The target was a TonB C-terminal domain-containing protein from Flavobacterium. The binder was a nanobody, numbered here sequentially along its chain, and its site lay mainly on the target's β-strands and neighbouring loops. All structures and binding effects were evaluated by computation, and none was measured.

Target sequence: MKKIILLFITFLCIQNSFSQISIPENDIQKRTYNNEEVQVKAEFPNGERKFNEFVLENFKNKFHKDFPNAVLVGFIVDIDGSVNDIEIISGASNATAKKIKKIIKTSPKWLPGEHEGYRVKTKVITTLKLHL

Starting nanobody: QVQLVESGGRLVQTGGSLRLSCAASGDISSIDLMGWFRQAPGKEREFVAAIMSKGGGTYYADSVAGRFTISRDNAKNTVALQMNSLKPEDTAIYYCAAFEFEEGSSFQWYWGQGTQVTVSS

A model of the two together, with the target as the first chain:
Amino acid sequence: MKKIILLFITFLCIQNSFSQISIPENDIQKRTYNNEEVQVKAEFPNGERKFNEFVLENFKNKFHKDFPNAVLVGFIVDIDGSVNDIEIISGASNATAKKIKKIIKTSPKWLPGEHEGYRVKTKVITTLKLHL
Amino acid sequence: QVQLVESGGRLVQTGGSLRLSCAASGDISSIDLMGWFRQAPGKEREFVAAIMSKGGGTYYADSVAGRFTISRDNAKNTVALQMNSLKPEDTAIYYCAAFEFEEGSSFQWYWGQGTQVTVSS
């Protein structure tokens, strides 16, 4: 009975020592990268033209007089392809920017960025080219 | 935490050229984008040009595309705007701006105090 308990305590101490010598986590996936610096860029399904079309098609109240030609936007593409942290940087009124942000929130999943063989969070800053 | 100081605004003739400069100081390592906005009297501030702090991406308003060129000097932490073929409608106060994403939080804008550009006929 005492010898079995001592062996169990010794085993727990060895396991705790191995836990203190932890293998480092994947440092590549801890970073958020600019889309320009990753080896495989984050991308809307079927490319930039389709992203522009997605935003335009979902813009229900199209008025050619106040409709913006180009809008600079920024957001994060997560490793699962979801789009977060959306900012309308320039090119739209406050009211139009709110509509565009809501549309981008409904984006289908993007192809995530890849760097050093891993999917990574990616900052995307791009121009929406919206035709009038 | 980020300070921006513009220089180079002055009076020029139509068709002339002008170079603006913006020096950035402070906590600049997290800045994603630097650029220029302008505001004419009685109008809203409008985007002019921007450059990525990392990589080579540049962005221009349609009204200035082909006439203005934005550039960056990383050694001096400066951004410059070369303005060619100037028109009277380019008359405005030009503001340097910096923009950063904070993951999981709000975006942050930083603004300079502005430099006056006047284009006379």
């Amino acid at each position: 009975m005492k010898k079995i308990i001592l062996l169990f305590i010794t085993f727990l101490c060895i396991q705790n020592s191995f836990s203190q010598i932890s293998i480092p986590e994947n440092d590549i996936q801890k970073r958020t990268y600019n889309n320009e610096e990753v080896q495989v860029k984050a991308e809307f399904p079927n490319g930039e033209r389709k992203f522009n079309e997605f935003v335009l098609e979902n813009f229900k109240n199209k008025f050619h007089k106040d409709f913006p030609n180009a809008v600079l936007v920024g957001f994060i593409v997560d490793i699962d392809g979801s789009v977060n942290d959306i900012e309308i940087i320039s090119g739209a009124s406050n009211a139009t920017a709110k509509k565009i942000k809501k549309i981008i929130k409904t984006s289908p999943k993007w192809l995530p960025g890849e760097h050093e063989g891993y999917r990574v969070k990616t900052k995307v800053i791009t121009t929406l080219k919206l035709h009038l | 935490q980020v300070q921006l100081v513009e220089s180079g605004g002055r009076l020029v003739q139509t068709g002339g050229s002008l170079r603006l400069s913006c020096a950035a100081s402070g906590d600049i390592s997290s800045i994603d984008l630097m650029g220029w906005f302008r505001q004419a009297p009685g109008k809203e501030r409008e985007f002019v040009a921007a450059i990525m702090s990392k990589g080579g991406g540049t962005y221009y308003a349609d009204s200035v595309a082909g006439r203005f060129t934005i550039s960056r000097d990383n050694a001096k932490n400066t951004v410059a705007l070369q303005m060619n073929s100037l028109k009277p409608e380019d008359t405005a106060i030009y503001y340097c701006a910096a923009f950063e994403f904070e993951e999981g939080s709000s975006f942050q804008w930083y603004w300079g105090q502005g430099t006056q550009v006047t284009v006379s006929s």

At the start, the binder's Met52, Tyr59, Phe99 and Phe101 covered target strand residues including Leu72, Gly74, Ile89 and Ile125. The binder's Asp32 and Glu103 formed salt bridges with the target's Lys123 and Lys121, respectively. Each variant was compared with the parent sequence, meaning the best design up to that point.

## Variant 1: positions 33, 59 and 103

Our model suggested that Leu33 to Val, Tyr59 to Trp and Glu103 to Gln together hindered recognition of the target. In the parent, Leu33 had grazed the target's Leu72, Ile89 and Ile125, Tyr59 had hydrogen-bonded to the Ile125 backbone, and Glu103 had paired with Lys121. The variant could not be placed reliably on the target, so its contacts offered no explanation, and the parent was kept.

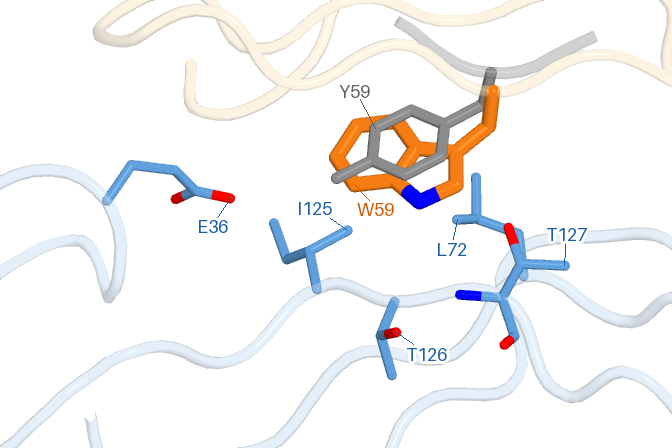
Tyr59 to Trp near the target's Leu72, Ile125 and Thr127, with the old side chain gray, the new one orange and target residues blue. Here and below, any dashes link polar atoms that lie close in one sampled model; the description keeps to bonds found in a majority of the models.

## Variant 2: positions 59 and 101

With Tyr59 to Phe and Phe101 to Leu, predicted affinity was raised. In CDR2, Phe59 gave up the hydrogen bond to the target's Ile125 backbone and lay against both Leu72 and Ile125, a nonpolar pair suited to a plain aromatic ring. In CDR3, Leu101 still covered the target's Gly74, Phe75 and Ile76, and its backbone now hydrogen-bonded to Lys123. Either mutation could have been responsible, and both were carried forward.

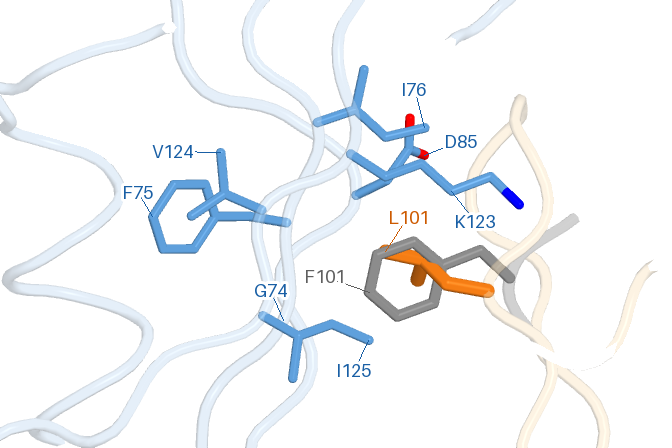
Phe101 to Leu beside the target's Gly74, Phe75, Ile76 and Lys123.

## Variant 3: position 54

Adding Lys54 to Ile was expected to make binding tighter. This CDR2 lysine had sat near the target's Arg31, a like charge, whereas isoleucine rested against Asn34, Glu36 and Glu37. Relief of repulsion and better packing probably both helped, even though the binder's Met52 lost contact with the target's Ile125. Ile54 entered the parent sequence.

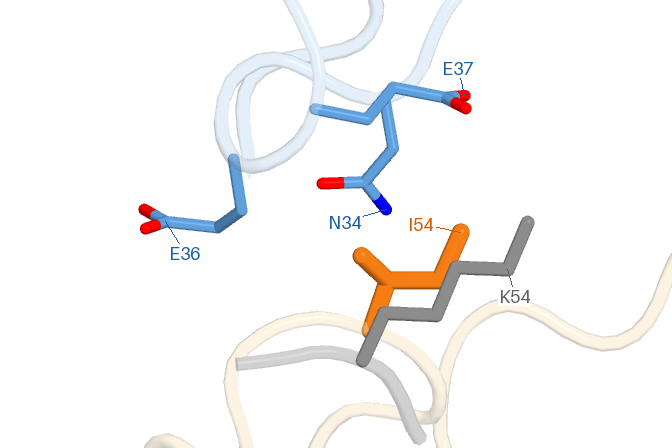
Lys54 to Ile beside the target's Asn34, Glu36 and Glu37.

## Variant 4: position 30

After Ser30 to Asn, computed affinity was about the same. Both side chains only brushed the target's Lys123, so this CDR1 position apparently had little to contribute. Ser30 stayed.

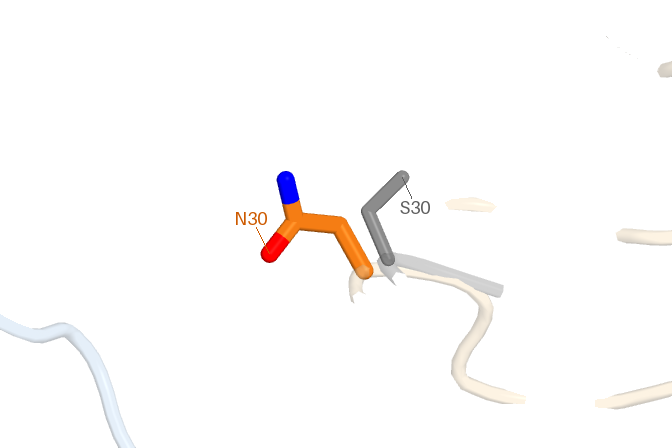
Ser30 to Asn, with no target residue near enough to draw.

## Variant 5: positions 57, 102 and 109

Our model suggested that Gly57 to Ser, Glu102 to Arg and Trp109 to Gln enhanced recognition. Ser57 hydrogen-bonded to the target's Glu36, where glycine had made no lasting contact. Arg102, like the glutamate before it, only skimmed the target's Ile76 and Asp85, although a positive charge may have suited that acidic neighbour better. Gln109 lost the tryptophan's contacts with the target's Glu87 and Ile89, while the binder's Met52 and Leu101 gained contact with Ile125. The gain could not be assigned to one mutation, and all three were retained.

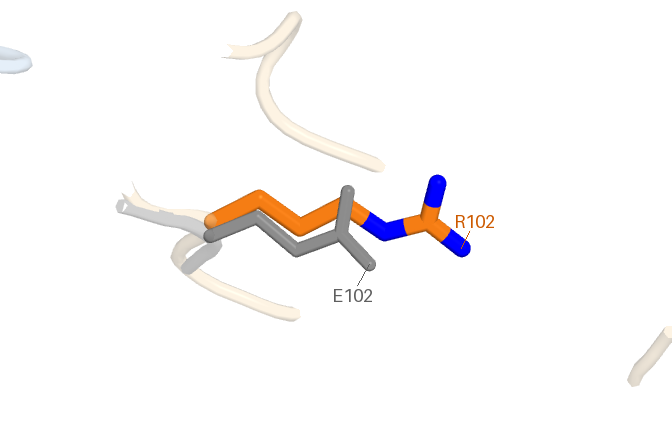
Glu102 to Arg, with no target residue within drawing range.

## Variant 6: positions 54 and 59

With Ile54 to Arg and Phe59 to His, predicted affinity was sharply lowered. Arg54 hydrogen-bonded to the target's Asn34 but left Glu37 and brought a positive charge close to Lys123. His59 kept the target's Leu72 but exchanged Ile125 for a hydrogen bond to Thr127. The new polar contacts seemingly did not make up for repulsion and lost packing. The parent was unchanged.

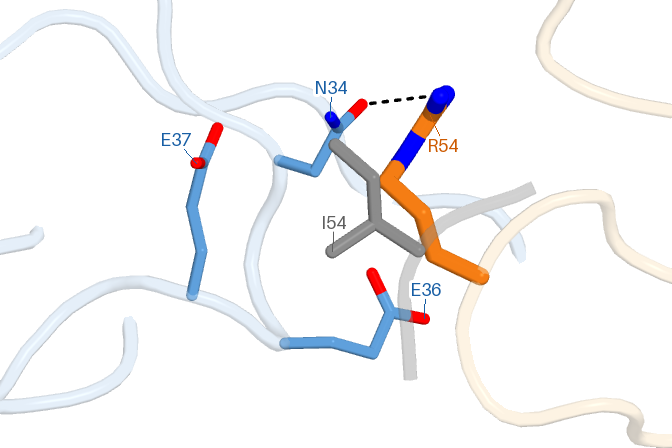
Ile54 to Arg near the target's Asn34, Glu36 and Glu37.

## Variant 7: positions 54, 102 and 103

Adding Ile54 to Thr, Arg102 to Leu and Glu103 to Asp was expected to make binding much weaker. Thr54 replaced packing against the target's Asn34 and Glu37 with a hydrogen bond to Asn34, and Leu102 remained peripheral. Asp103 preserved the links to the target's Thr32 and Lys121, but the shorter side chain lost Ile76 and put its charge near Asp85. Any of the three might have contributed, and none was adopted.

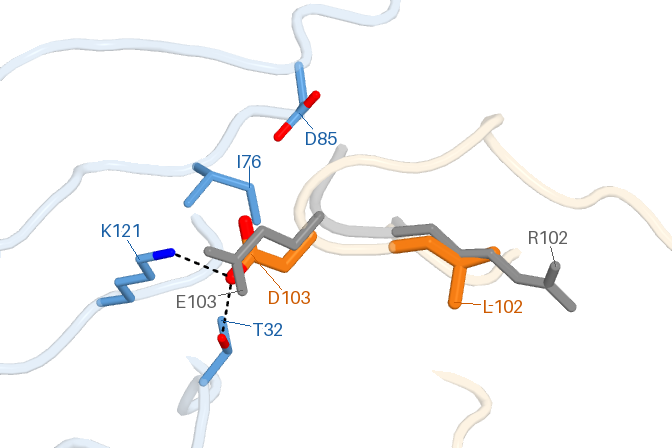
Glu103 to Asp and Arg102 to Leu, with the target's Thr32, Ile76, Asp85 and Lys121.

## Variant 8: position 107

After Phe107 to Leu, computed affinity was higher. Both CDR3 residues leaned on the target's Glu87, but with leucine the binder's backbone also hydrogen-bonded to it. The smaller side chain may have let the loop settle closer to the strand. Leu107 joined the parent sequence.

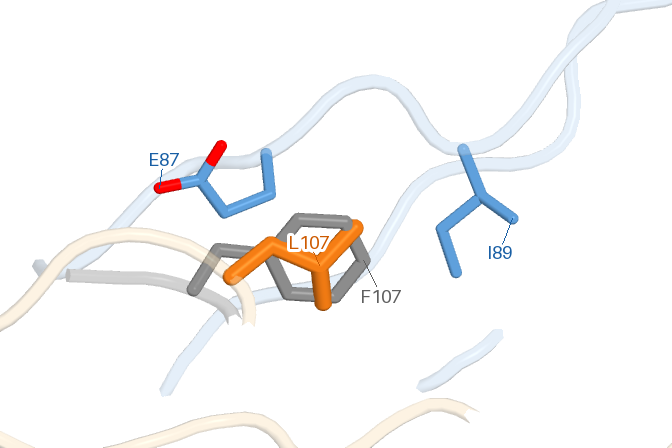
Phe107 to Leu beside the target's Glu87 and Ile89.

## Variant 9: positions 33 and 101

Our model suggested that Leu33 to Pro with Leu101 to Ile greatly hindered recognition. Pro33 kept the target's Ile125 but lost Ile89. Leu101 had reached the target's Gly74, Glu87, Lys123 and Ile125, whereas Ile101 held only Gly74 and lacked the backbone hydrogen bond. The binder's Asp32 also lost its salt bridge to Lys123. Proline's rigidity or isoleucine's branching near the backbone may have distorted the loops, and both mutations were dropped.

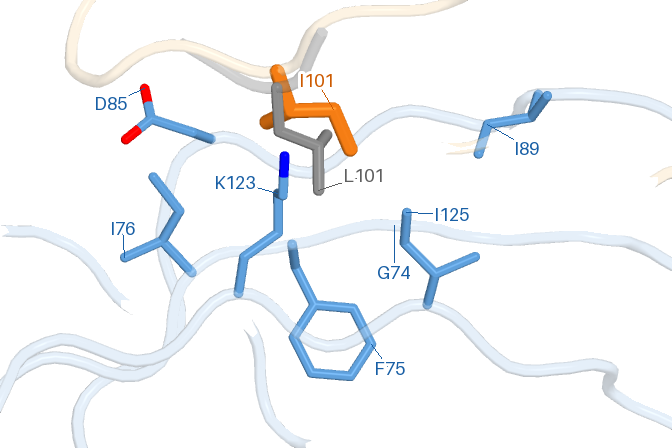
Leu101 to Ile among the target's Gly74, Lys123 and Ile125.

## Variant 10: position 101

With Leu101 to Tyr, predicted affinity fell steeply. Tyrosine spread across the target's Phe75, Ile76 and Asp85 and hydrogen-bonded to the Asp85 backbone, but it left Ile125. Meanwhile the binder's Leu33 lost the target's Ile89 and Ile125, and Phe47 lost Leu72. The larger residue apparently made its own contacts at the expense of nonpolar packing elsewhere. Leu101 stayed.

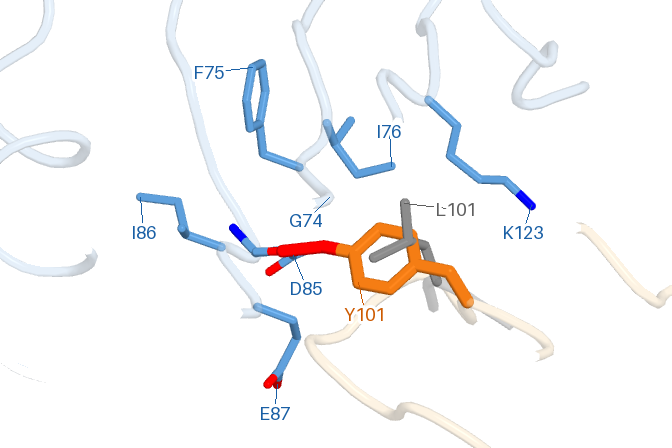
Leu101 to Tyr beside the target's Gly74, Phe75, Ile76 and Asp85.

## Variant 11: positions 101 and 103

Adding Leu101 to Asp and Glu103 to Lys was expected to weaken binding greatly. No dependable complex emerged, so any explanation rested on the parent's contacts. Asp101 would have put a charge on a largely nonpolar patch near the target's Glu87, and Lys103 would have faced Lys121 in place of a salt bridge. Neither was kept.

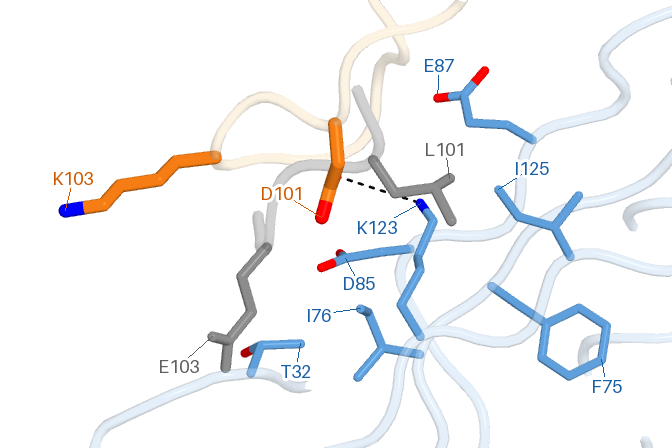
Leu101 to Asp and Glu103 to Lys, with the target's Thr32, Ile76, Glu87 and Lys123.

## Variant 12: position 107

After Leu107 to Glu, computed affinity was much lower. Leucine's packing and backbone hydrogen bond with the target's Glu87 both disappeared, and the glutamate found no stable partner. Repulsion between the two carboxylates was a likely cause. The parent kept Leu107.

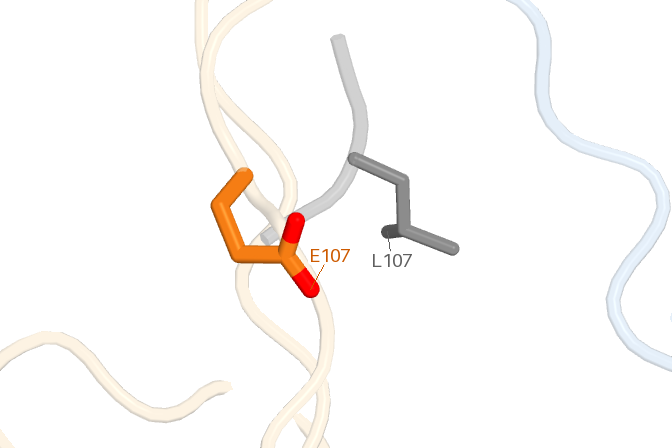
Leu107 to Glu, with the old binder overlaid on the new pose and no target residue near enough to draw.

## Variant 13: position 57

Our model suggested that Ser57 to Arg had little effect on recognition. Serine had hydrogen-bonded to the target's Glu36 through both side chain and backbone, while arginine bonded to Thr126 instead. This CDR2 position seemed tolerant of a very different side chain. Ser57 remained.

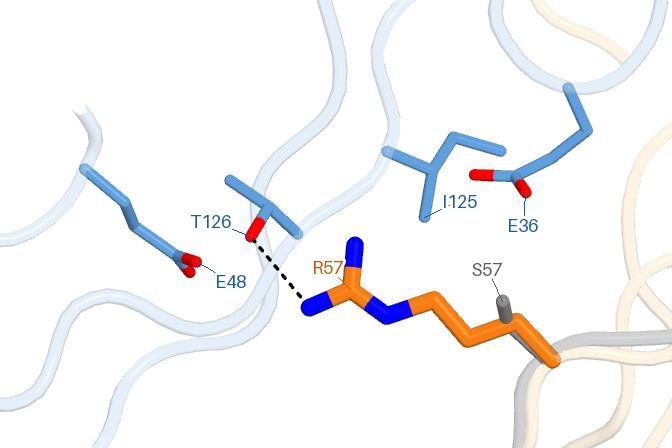
Ser57 to Arg near the target's Glu36 and Thr126.

## Variant 14: positions 54, 59 and 101

With Ile54 to Pro, Phe59 to Tyr and Leu101 to Lys, predicted affinity was greatly lowered. Pro54 hardly reached the target's Asn34 and Glu36, and Tyr59 shifted from Leu72 and Ile125 toward Thr127. Lys101 left the target's Gly74 and Ile125 and hydrogen-bonded to the Asp85 backbone. Packing was lost at each position, which plausibly explained the drop without singling out one mutation. The parent stood.

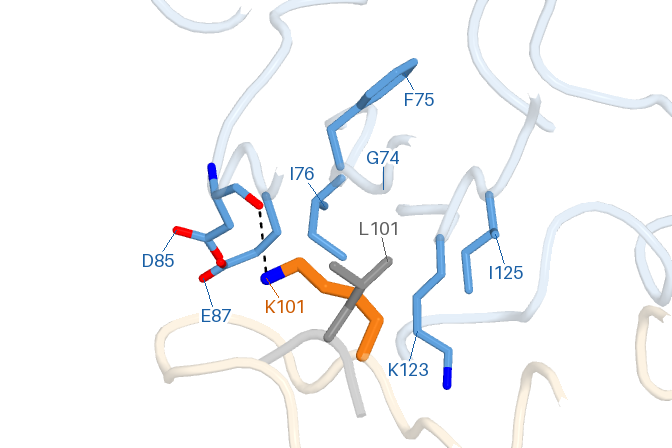
Leu101 to Lys among the target's Gly74, Asp85, Glu87 and Lys123.

## Variant 15: positions 54 and 100

Adding Ile54 to Leu and Glu100 to Asp was expected to make binding weaker. Leu54 met the target's Asn34 and Glu37 as isoleucine had, and Asp100 formed a salt bridge with Lys123, which glutamate had only grazed. However, the binder's Met52 lost the target's Glu36, and Leu101 lost Ile125. These indirect losses may have outweighed the new ion pair, and the mutations were not retained.

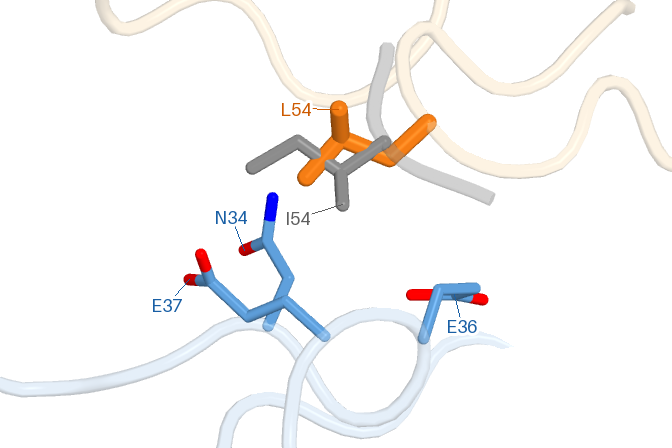
Ile54 to Leu beside the target's Asn34, Glu36 and Glu37.

## Variant 16: position 57

After Ser57 to Thr, computed affinity was essentially unchanged. Threonine lost the hydrogen bonds to the target's Glu36 and stayed only in faint contact with it. Together with the arginine variant, this suggested that those bonds were dispensable. Ser57 was kept.

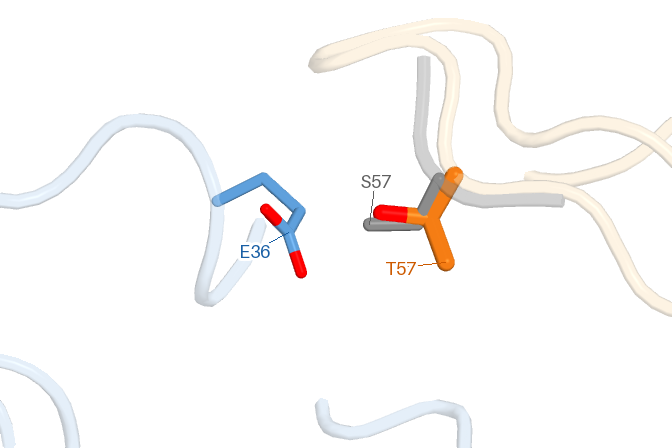
Ser57 to Thr beside the target's Glu36.

## The resulting design

Variant 8 was the best design overall, with a confidently modelled interface and far better predicted binding than the start. It carried Lys54 to Ile, Gly57 to Ser, Tyr59 to Phe, Phe101 to Leu, Glu102 to Arg, Phe107 to Leu and Trp109 to Gln.

Final nanobody: QVQLVESGGRLVQTGGSLRLSCAASGDISSIDLMGWFRQAPGKEREFVAAIMSIGGSTFYADSVAGRFTISRDNAKNTVALQMNSLKPEDTAIYYCAAFELREGSSLQQYWGQGTQVTVSS

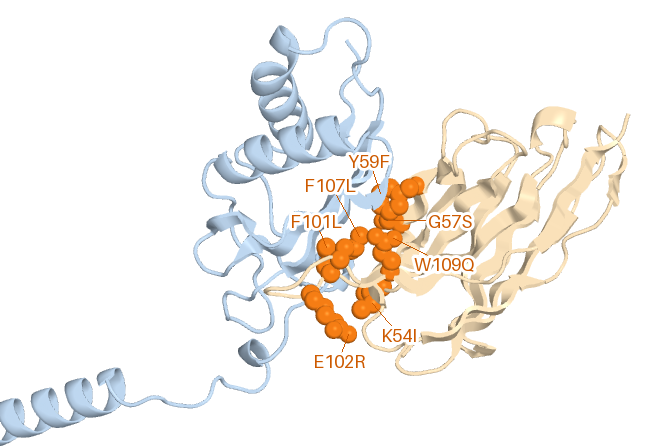
The final complex, with the target pale blue, the binder pale orange and side chains that differ from the start as orange spheres.

The predictions favored nonpolar cover for the target's Leu72, Gly74, Ile89 and Ile125, supplied by the binder's Leu33, Phe47, Met52, Phe59, Phe99 and Leu101. Fit appeared to matter as much as hydrophobicity, with leucine preferred to tyrosine at binder position 101 and to phenylalanine at 107. Isoleucine at 54 suited the target's Asn34 and Glu37. Around this core, the best design used Asp32 and Glu103 to pair with the target's Lys123 and Lys121, and the CDR3 backbone to hydrogen-bond with Asp85, Glu87 and Lys123. Binder positions 30 and 57 tolerated the substitutions tried.

The predictions argued against an acid at binder position 107 and a positive charge at 54. Variants that changed Leu33 or Glu103, or put a charge at 101, also fared worse, though always alongside other mutations. More generally, the modelled results disfavored gaining a hydrogen bond or salt bridge at the cost of packing against the target's nonpolar strand residues.